User: The target is a DUF6894 family protein from Phenylobacterium sp., and the binder is an antibody Fv.

Target sequence: MPKFYFHTQDGHVTHDEDGTILPNLASARREAVRISCQMLRMREDEFWLTRSWQMTVTDEVGLVLFPIDVAAHLSPAVAGTLP

Starting design: VH: QVQLQQSDAELVKPGASVKISCKASGYNFNVLAMHWVKQKPEQGLEWIGYIDLGDGETKYNEKFKGKATLTADKSSSTAYMQLNSLTSEDSAVYFCKMFGNIYWGQGTTLTVSS VL: DIVMTQSQKFMSTSLGNRVSVTCKASQNILTRLAWFQQKPGQSPKTLIYSASTRSSGVPDRFTGSGSGTDFTLTINNVQSEDLAEYFCQQYLIGPRTFGGGTKLEIK

In silico complex, binder last:
């Protein structure tokens, strides 16, 4: 079964060194979302320092399969007007 | 097959610095991080930090910032950990490990004694 | 920091028995958990990663299970060479933290 690596970045890259054995790409996409959600939940305040968080999923040879990008943006209507 | 060979045991005096090496063979040095772990008798294991062997980026456990400095030399496939301002609390066995949770070095015993 | 708790510090069993070592995380770590074996006088050896994936060369009698916060390493048909201390470690988020260890004695 293929092995997938879930690398993360929120200012600095953290490499997934162990990998996760999953049957296919659809499973890897679900796992990527699961990991991303849990890591963001645990880093709620830290996320807002940069308003950006990324995951890059690769195979065993480092081929990038897909990224996940999470970003927050202030609307023009509220930027600079709220305390 | 990956092998991690650490430098020999060290006996040093308080206040000194020491540099422990970990040489990797049988693997692509540029792909992974080298992690360092401290083990004291009866006190378990503590993660010190890692260095990315590809770009030299480091991350440290906050407890070890200022105590430990991690470096690597790509040309010799060797990672280093320098420990500064040694005290008796730094007496321990130190391990390198690679591929996250798969490969461990044999350990380097550090004894800090006057 | 995520605290990893191994509530059993010592366990004793007989050859051929089944024993289970437990590990509890203070927060949900999904399946980002490893188990290590450390025999007296030796460096740790990885048994399990991703909660249930055996490392290469690890006998089938070692199985890992669990997800979230509760994890178990099960050793079936305990052998004399299984005399060791067993540690869990989470690696979801830094700093990576270890459980306090469980020493297995075989009588």
């Amino acid at each position: 079964m293929p092995k997938f690596y879930f690398h993360t970045q929120d200012g600095h890259v953290t490499h997934d060194e162990d990998g996760t054995i999953l049957p296919n790409l659809a499973s890897a996409r679900r796992e990527a979302v699961r990991i991303s959600c849990q890591m963001l939940r645990m880093r709620e305040d830290e996320f807002w320092l940069t308003r950006s968080w990324q995951m890059t999923v690769t195979d065993e040879v480092g081929l990038v399969l897909f990224p996940i990008d999470v970003a927050a943006h202030l609307s023009p209507a509220v930027a600079g007007t709220l305390p | 097959q990956v092998q991690l060979q650490q430098s020999d045991a060290e006996l040093v005096k308080p206040g000194a610095s020491v540099k422990i090496s970990c040489k990797a063979s049988g693997y692509n040095f540029n792909v992974l991080a080298m992690h360092w772990v401290k083990q004291k008798p009866e006190q378990g294991l503590e993660w010190i930090g890692y260095i990315d062997l590809g770009d030299g980026e480091t991350k440290y456990n906050e407890k070890f910032k200022g105590k430990a400095t991690l470096t690597a030399d790509k040309s010799s496939s060797t990672a280093y950990m320098q420990l500064n301002s040694l005290t008796s609390e730094d007496s321990a066995v130190y391990f390198c490990k690679m591929f996250g949770n798969i490969y461990w070095g044999q350990g380097t015993t550090l004894t800090v004694s006057s | 920091d995520i605290v990893m708790t191994q509530s059993q510090k010592f366990m004793s069993t007989s050859l051929g028995n089944r024993v289970s070592v437990t590990c509890k995380a203070s927060q949900n770590i999904l399946t980002r958990l490893a188990w290590f074996q450390q025999k007296p006088g030796q460096s740790p050896k990885t048994l399990i990663y991703s909660a249930s994936t055996r490392s290469s060369g690890v006998p089938d009698r070692f199985t890992g299970s669990g997800s979230g916060t509760d994890f178990t390493l099960t050793i079936n048909n305990v052998q004399s060479e299984d005399l060791a201390e067993y540690f869990c470690q989470q690696y979801l988020i830094g700093p990576r933290t270890f459980g306090g260890g469980t020493k297995l004695e075989i009588k």

How does this design sit?

Expert: With each chain numbered sequentially, heavy-chain H35, G100 and N101 hydrogen-bond to the target's acidic loop at E17 and D18. Light-chain R32 and R96 form salt bridges with target D16 and E17, while light-chain L30, L92 and I93 cover a helical face bearing target I35, M39 and M42. Every structure and binding outcome here is predicted, not measured.

User: What does light-chain L92→F + I93→V do?

Expert: Predicted affinity falls sharply against the starting design, our reference. The original side chains rest on target M39, M42 and R43, and the candidate cannot be placed reliably. This patch may need a particular shape as well as hydrophobicity.

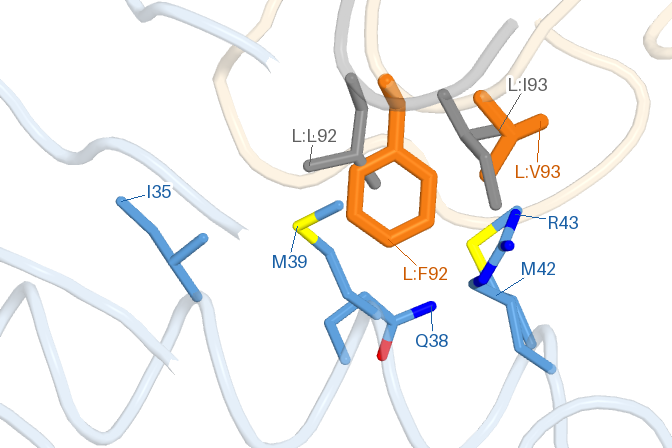
Light-chain L92→F + I93→V overlaid on the reference pose near target M39 and M42, with old side chains gray, new ones orange and target residues blue. Throughout, dashed lines are the polar contacts of just the one model drawn; the text follows the consensus of the predictions, so the two can differ.

User: And heavy-chain F99→S + N101→D?

Expert: The calculation strongly disfavors it. Heavy-chain F99 only grazes the acidic loop, but N101 hydrogen-bonds to target D18. No dependable pose emerges, perhaps because aspartate sets one negative charge against another.

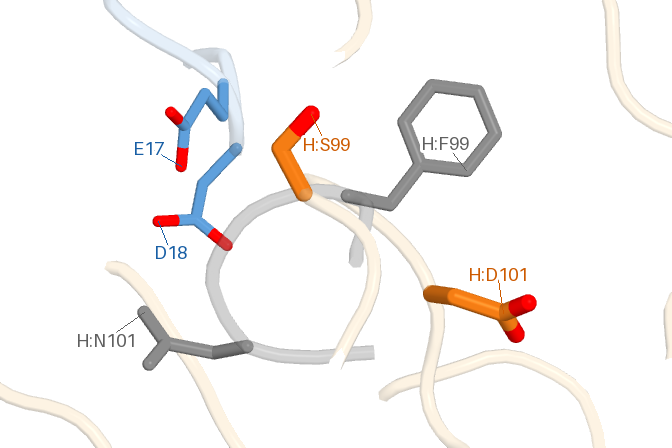
Heavy-chain F99→S + N101→D overlaid on the reference pose near target E17 and D18.

User: What about heavy-chain D52→Y + E57→Y?

Expert: It comes out ahead in the prediction and becomes the reference. Heavy-chain D52 hardly reaches target H15, and E57 hydrogen-bonds to target H12. Both tyrosines pack against that H12, and heavy-chain Y52 bonds to the backbone of target V13 and H15. Trading acids for rings plausibly suits this histidine-bearing loop, although heavy-chain H35 loses target E17.

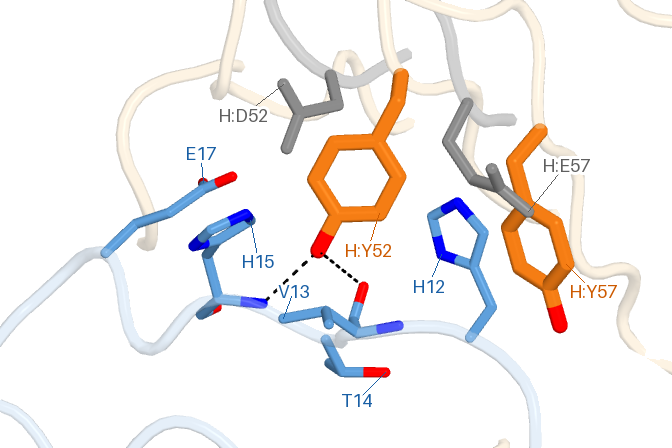
Heavy-chain D52→Y + E57→Y beside target H12, V13 and H15.

User: How does heavy-chain F99→I + light-chain Y91→H fare?

Expert: It is expected to reduce affinity. Both positions skim the acidic loop before and after, which explains little, though heavy-chain N101 stops packing against target D18.

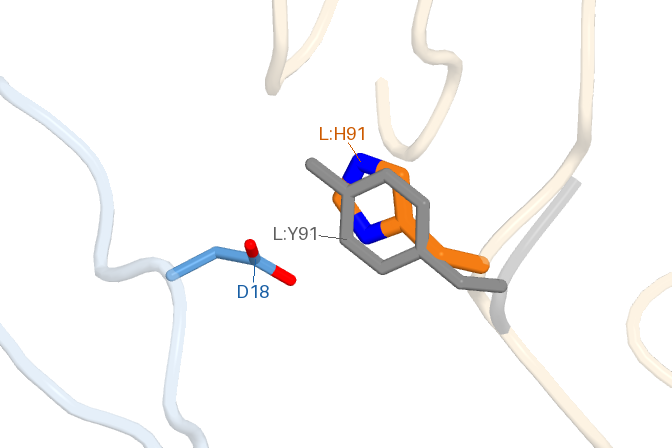
Light-chain Y91→H beside target D18.

User: And heavy-chain V31→D + L32→K + F99→D?

Expert: Predicted affinity rises, and all three mutations carry forward. Heavy-chain K32 keeps leucine's packing against target E17 and adds a salt bridge, heavy-chain D99 settles against E17 too, and heavy-chain D31 stays peripheral. The charge pair may outweigh the backbone hydrogen bonds lost at target E17 and D18, but no mutation is tested alone.

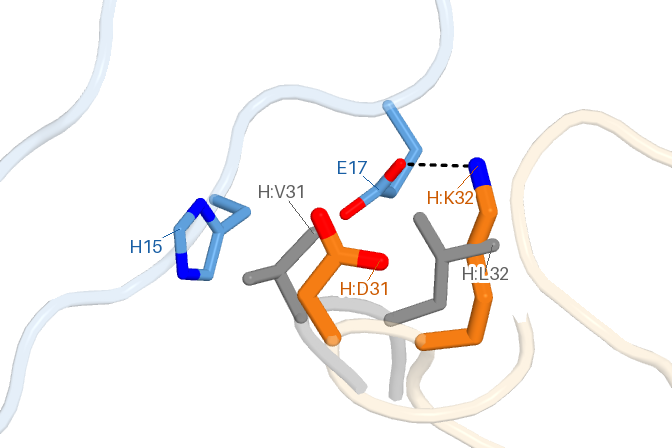
Heavy-chain V31→D + L32→K beside target H15 and E17.

User: What happens with heavy-chain Y57→W + light-chain L30→T + L92→S?

Expert: This candidate comes out far behind in the prediction, without a trustworthy pose. In the reference, the tyrosine lies against target H12 and the leucines cover target R34, I35, Q38 and M39. Small polar replacements probably cover that helix poorly, though tryptophan could also contribute.

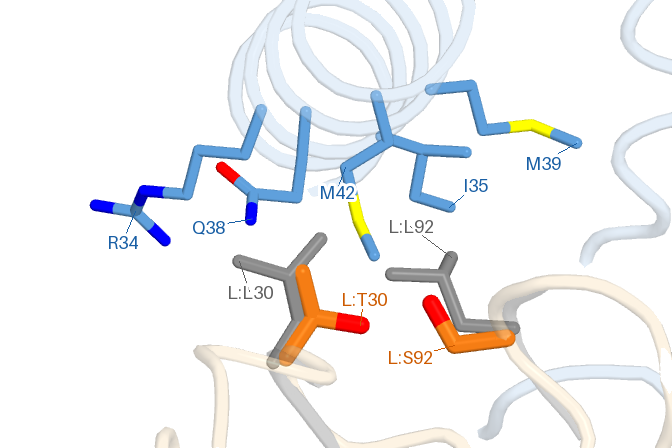
Light-chain L30→T + L92→S overlaid on the reference pose near target I35 and M39.

User: And heavy-chain Y50→F + light-chain L30→I?

Expert: The calculation favors it, making it the new reference. Heavy-chain position 50 gives up a faint touch on target T14, while isoleucine keeps leucine's contacts with target R34 and I35. Nearby, light-chain T31 gains a hydrogen bond to target E31, and light-chain R32 leaves target D16 for a salt bridge with E31 and a hydrogen bond to T20. The benefit may therefore be indirect.

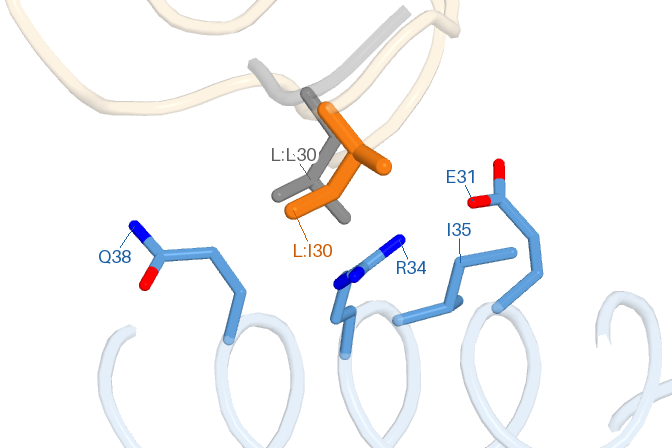
Light-chain L30→I beside target E31, R34 and I35.

User: What about light-chain R32→L + I93→Y?

Expert: Predicted affinity falls steeply. Leucine cannot reproduce arginine's polar links to target T20 and E31, and tyrosine may crowd isoleucine's place against target M39, M42 and R43. The new pose is too uncertain to confirm either idea.

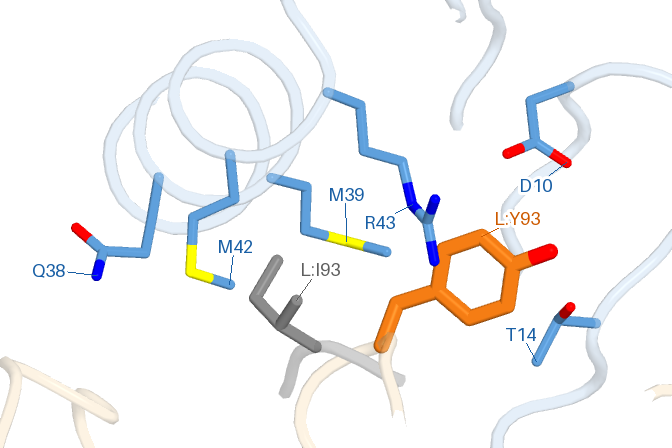
Light-chain I93→Y beside target M39, M42 and R43.

User: How about light-chain Y49→R + T53→R?

Expert: It is disfavored by the calculation. Light-chain R49 gains a salt bridge to target D18 but loses tyrosine's hydrogen bond to target K3. Light-chain R53 reaches further than threonine, bonding to the backbone of target D18 and G19, yet brings positive charge near K3. Repulsion may offset those gains.

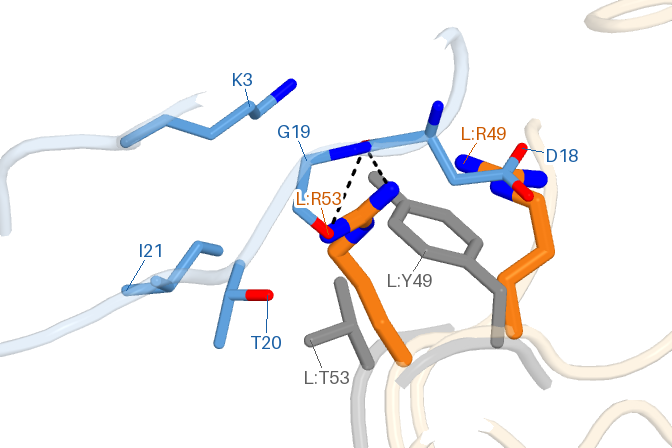
Light-chain Y49→R + T53→R beside target K3, D18 and G19.

User: And heavy-chain D31→S + light-chain S50→K?

Expert: It is expected to reduce affinity greatly. The aspartate only brushes target H15 and E17, and the original serine target G19 and T20. With no reliable placement for the candidate, the contacts leave the drop unexplained.

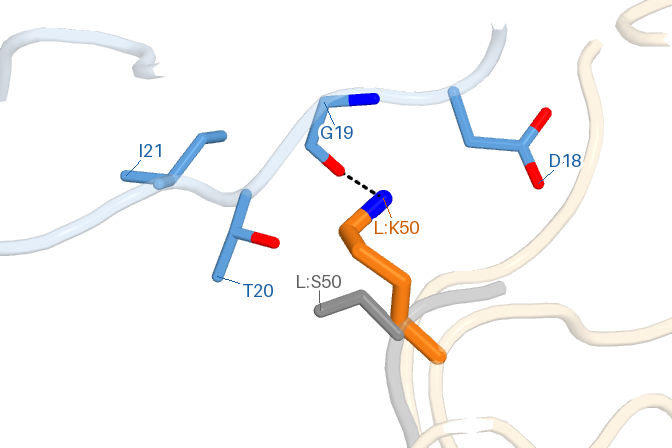
Light-chain S50→K beside target G19 and T20.

User: What does light-chain I93→F + G94→Y give?

Expert: It comes out behind in the prediction. Phenylalanine keeps target M42 but exchanges M39 and R43 for Q38, while tyrosine adds only a glancing contact with target T14. Light-chain I2 also loses target M42, suggesting that rings fit this corner less well.

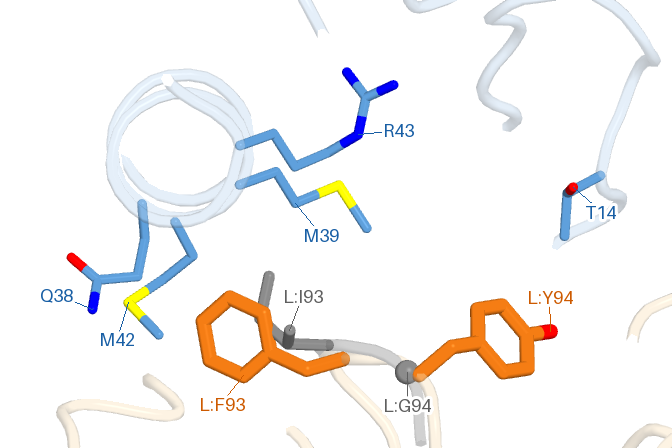
Light-chain I93→F + G94→Y beside target T14, Q38 and M42.

User: And heavy-chain Y52→R + Y57→F + light-chain T31→N?

Expert: Predicted affinity falls. Heavy-chain F57 retains target H12, and light-chain N31 still bonds to target E31. Heavy-chain R52, however, loses the packing on target H12 and bonds to the backbone at V13 instead of H15. Heavy-chain D55 releases H12 too, so a looser hold on that histidine may be responsible.

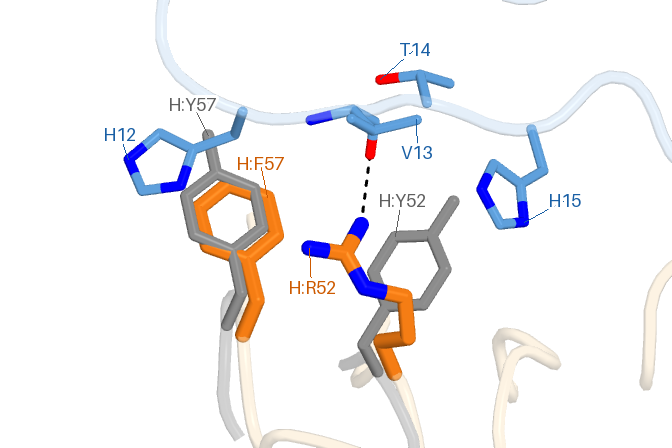
Heavy-chain Y52→R + Y57→F beside target H12, V13 and H15.

User: What about light-chain Y49→H + S50→W?

Expert: The calculation disfavors this pair. Tryptophan spreads much further than serine, reaching target F6, D16 and I35. But histidine lacks the hydrogen bond to target K3, and light-chain R32 loses its links to target T20 and E31. Extra packing apparently cannot replace those polar interactions.

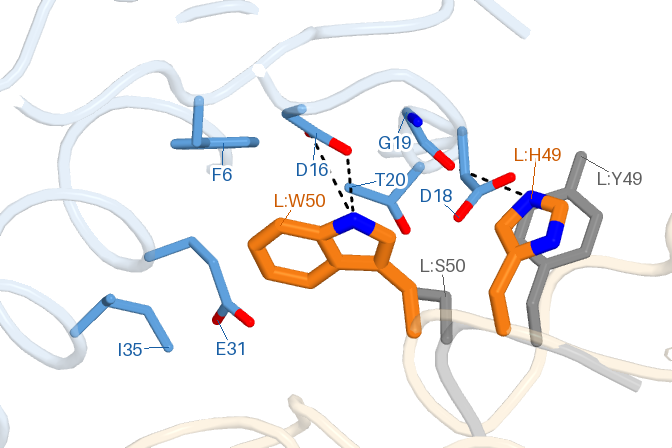
Light-chain Y49→H + S50→W beside target F6, D16, D18 and I35.

User: And heavy-chain Y57→H + light-chain Y49→R?

Expert: This is expected to reduce affinity. Histidine preserves the packing against target H12. Arginine again pairs with target D18, but replaces the hydrogen bond to target K3 with a nearby like charge. Every candidate replacing light-chain Y49 loses that bond and trails, which suggests it matters.

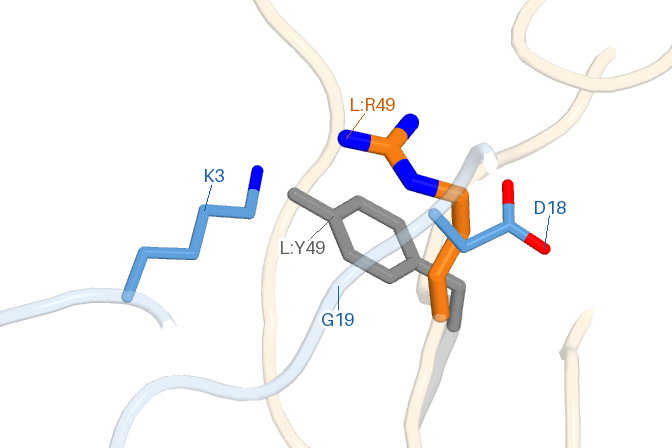
Light-chain Y49→R beside target K3 and D18.

User: How does heavy-chain Y57→N + D99→S do?

Expert: In the prediction, it comes out behind. Serine still meets target E17 and removes a like charge near D18, but heavy-chain positions 52 and 57 both stop packing against target H12. Heavy-chain K32 also loses target E17, which heavy-chain H35 and light-chain R96 pick up, seemingly without making up the difference.

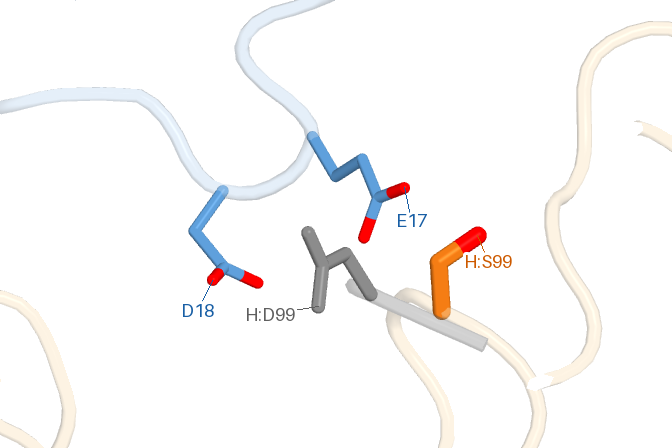
Heavy-chain D99→S beside target E17 and D18.

User: And heavy-chain F29→S + Y52→R + light-chain L33→V?

Expert: Predicted affinity falls. Heavy-chain position 29 and light-chain position 33 make no lasting target contact either way, though they could influence loop shape. Arginine again gives up tyrosine's contacts with target H12 and H15 for the V13 backbone, supporting a preference for tyrosine there.

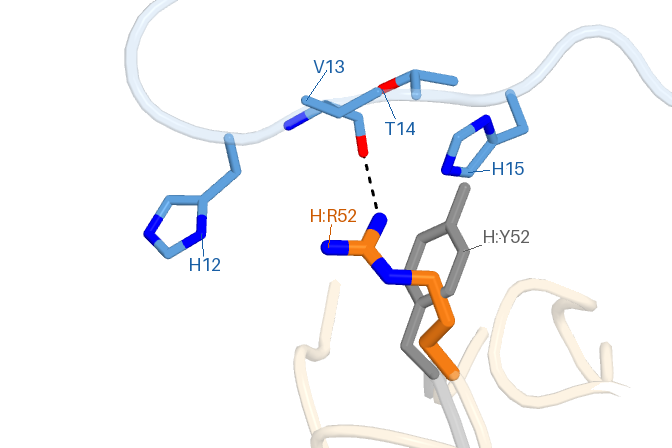
Heavy-chain Y52→R beside target H12, V13 and H15.

User: Which design is best overall?

Expert: The one combining heavy-chain V31→D + L32→K + Y50→F + D52→Y + E57→Y + F99→D with light-chain L30→I. It comes out far ahead of the start in the prediction, with a confidently modelled interface.

Final design: VH: QVQLQQSDAELVKPGASVKISCKASGYNFNDKAMHWVKQKPEQGLEWIGFIYLGDGYTKYNEKFKGKATLTADKSSSTAYMQLNSLTSEDSAVYFCKMDGNIYWGQGTTLTVSS VL: DIVMTQSQKFMSTSLGNRVSVTCKASQNIITRLAWFQQKPGQSPKTLIYSASTRSSGVPDRFTGSGSGTDFTLTINNVQSEDLAEYFCQQYLIGPRTFGGGTKLEIK

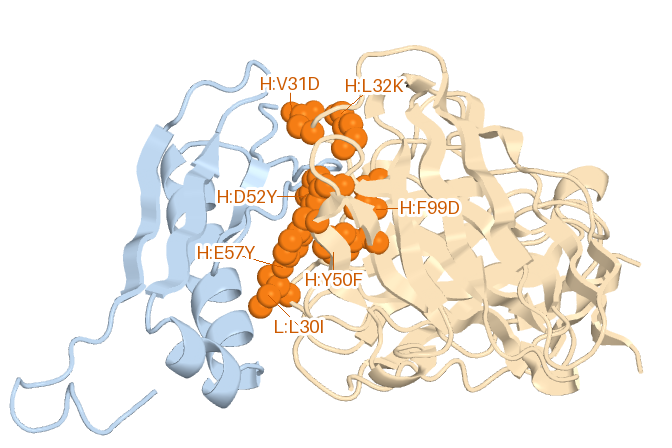
The final complex, with the target pale blue, the binder pale orange and side chains that differ from the start as orange spheres.

User: What does this target want from a binder?

Expert: The predictions favor aromatic rings at heavy-chain 52 and 57 against target H12, supported by a hydrogen bond from heavy-chain D55, and a positive side chain at heavy-chain 32 facing target E17. They favor aliphatic residues at light-chain 30, 92 and 93 over target I35, M39 and M42. Polar links complete the interface: light-chain T31 and R32 with target E31, and light-chain Y49 with target K3.

Because the mutations come in groups, these preferences are inferences. They argue against aromatic or small polar replacements on the helical patch, arginine at heavy-chain 52, an acid at heavy-chain 101, bulk at light-chain 50 and positive charge near target K3.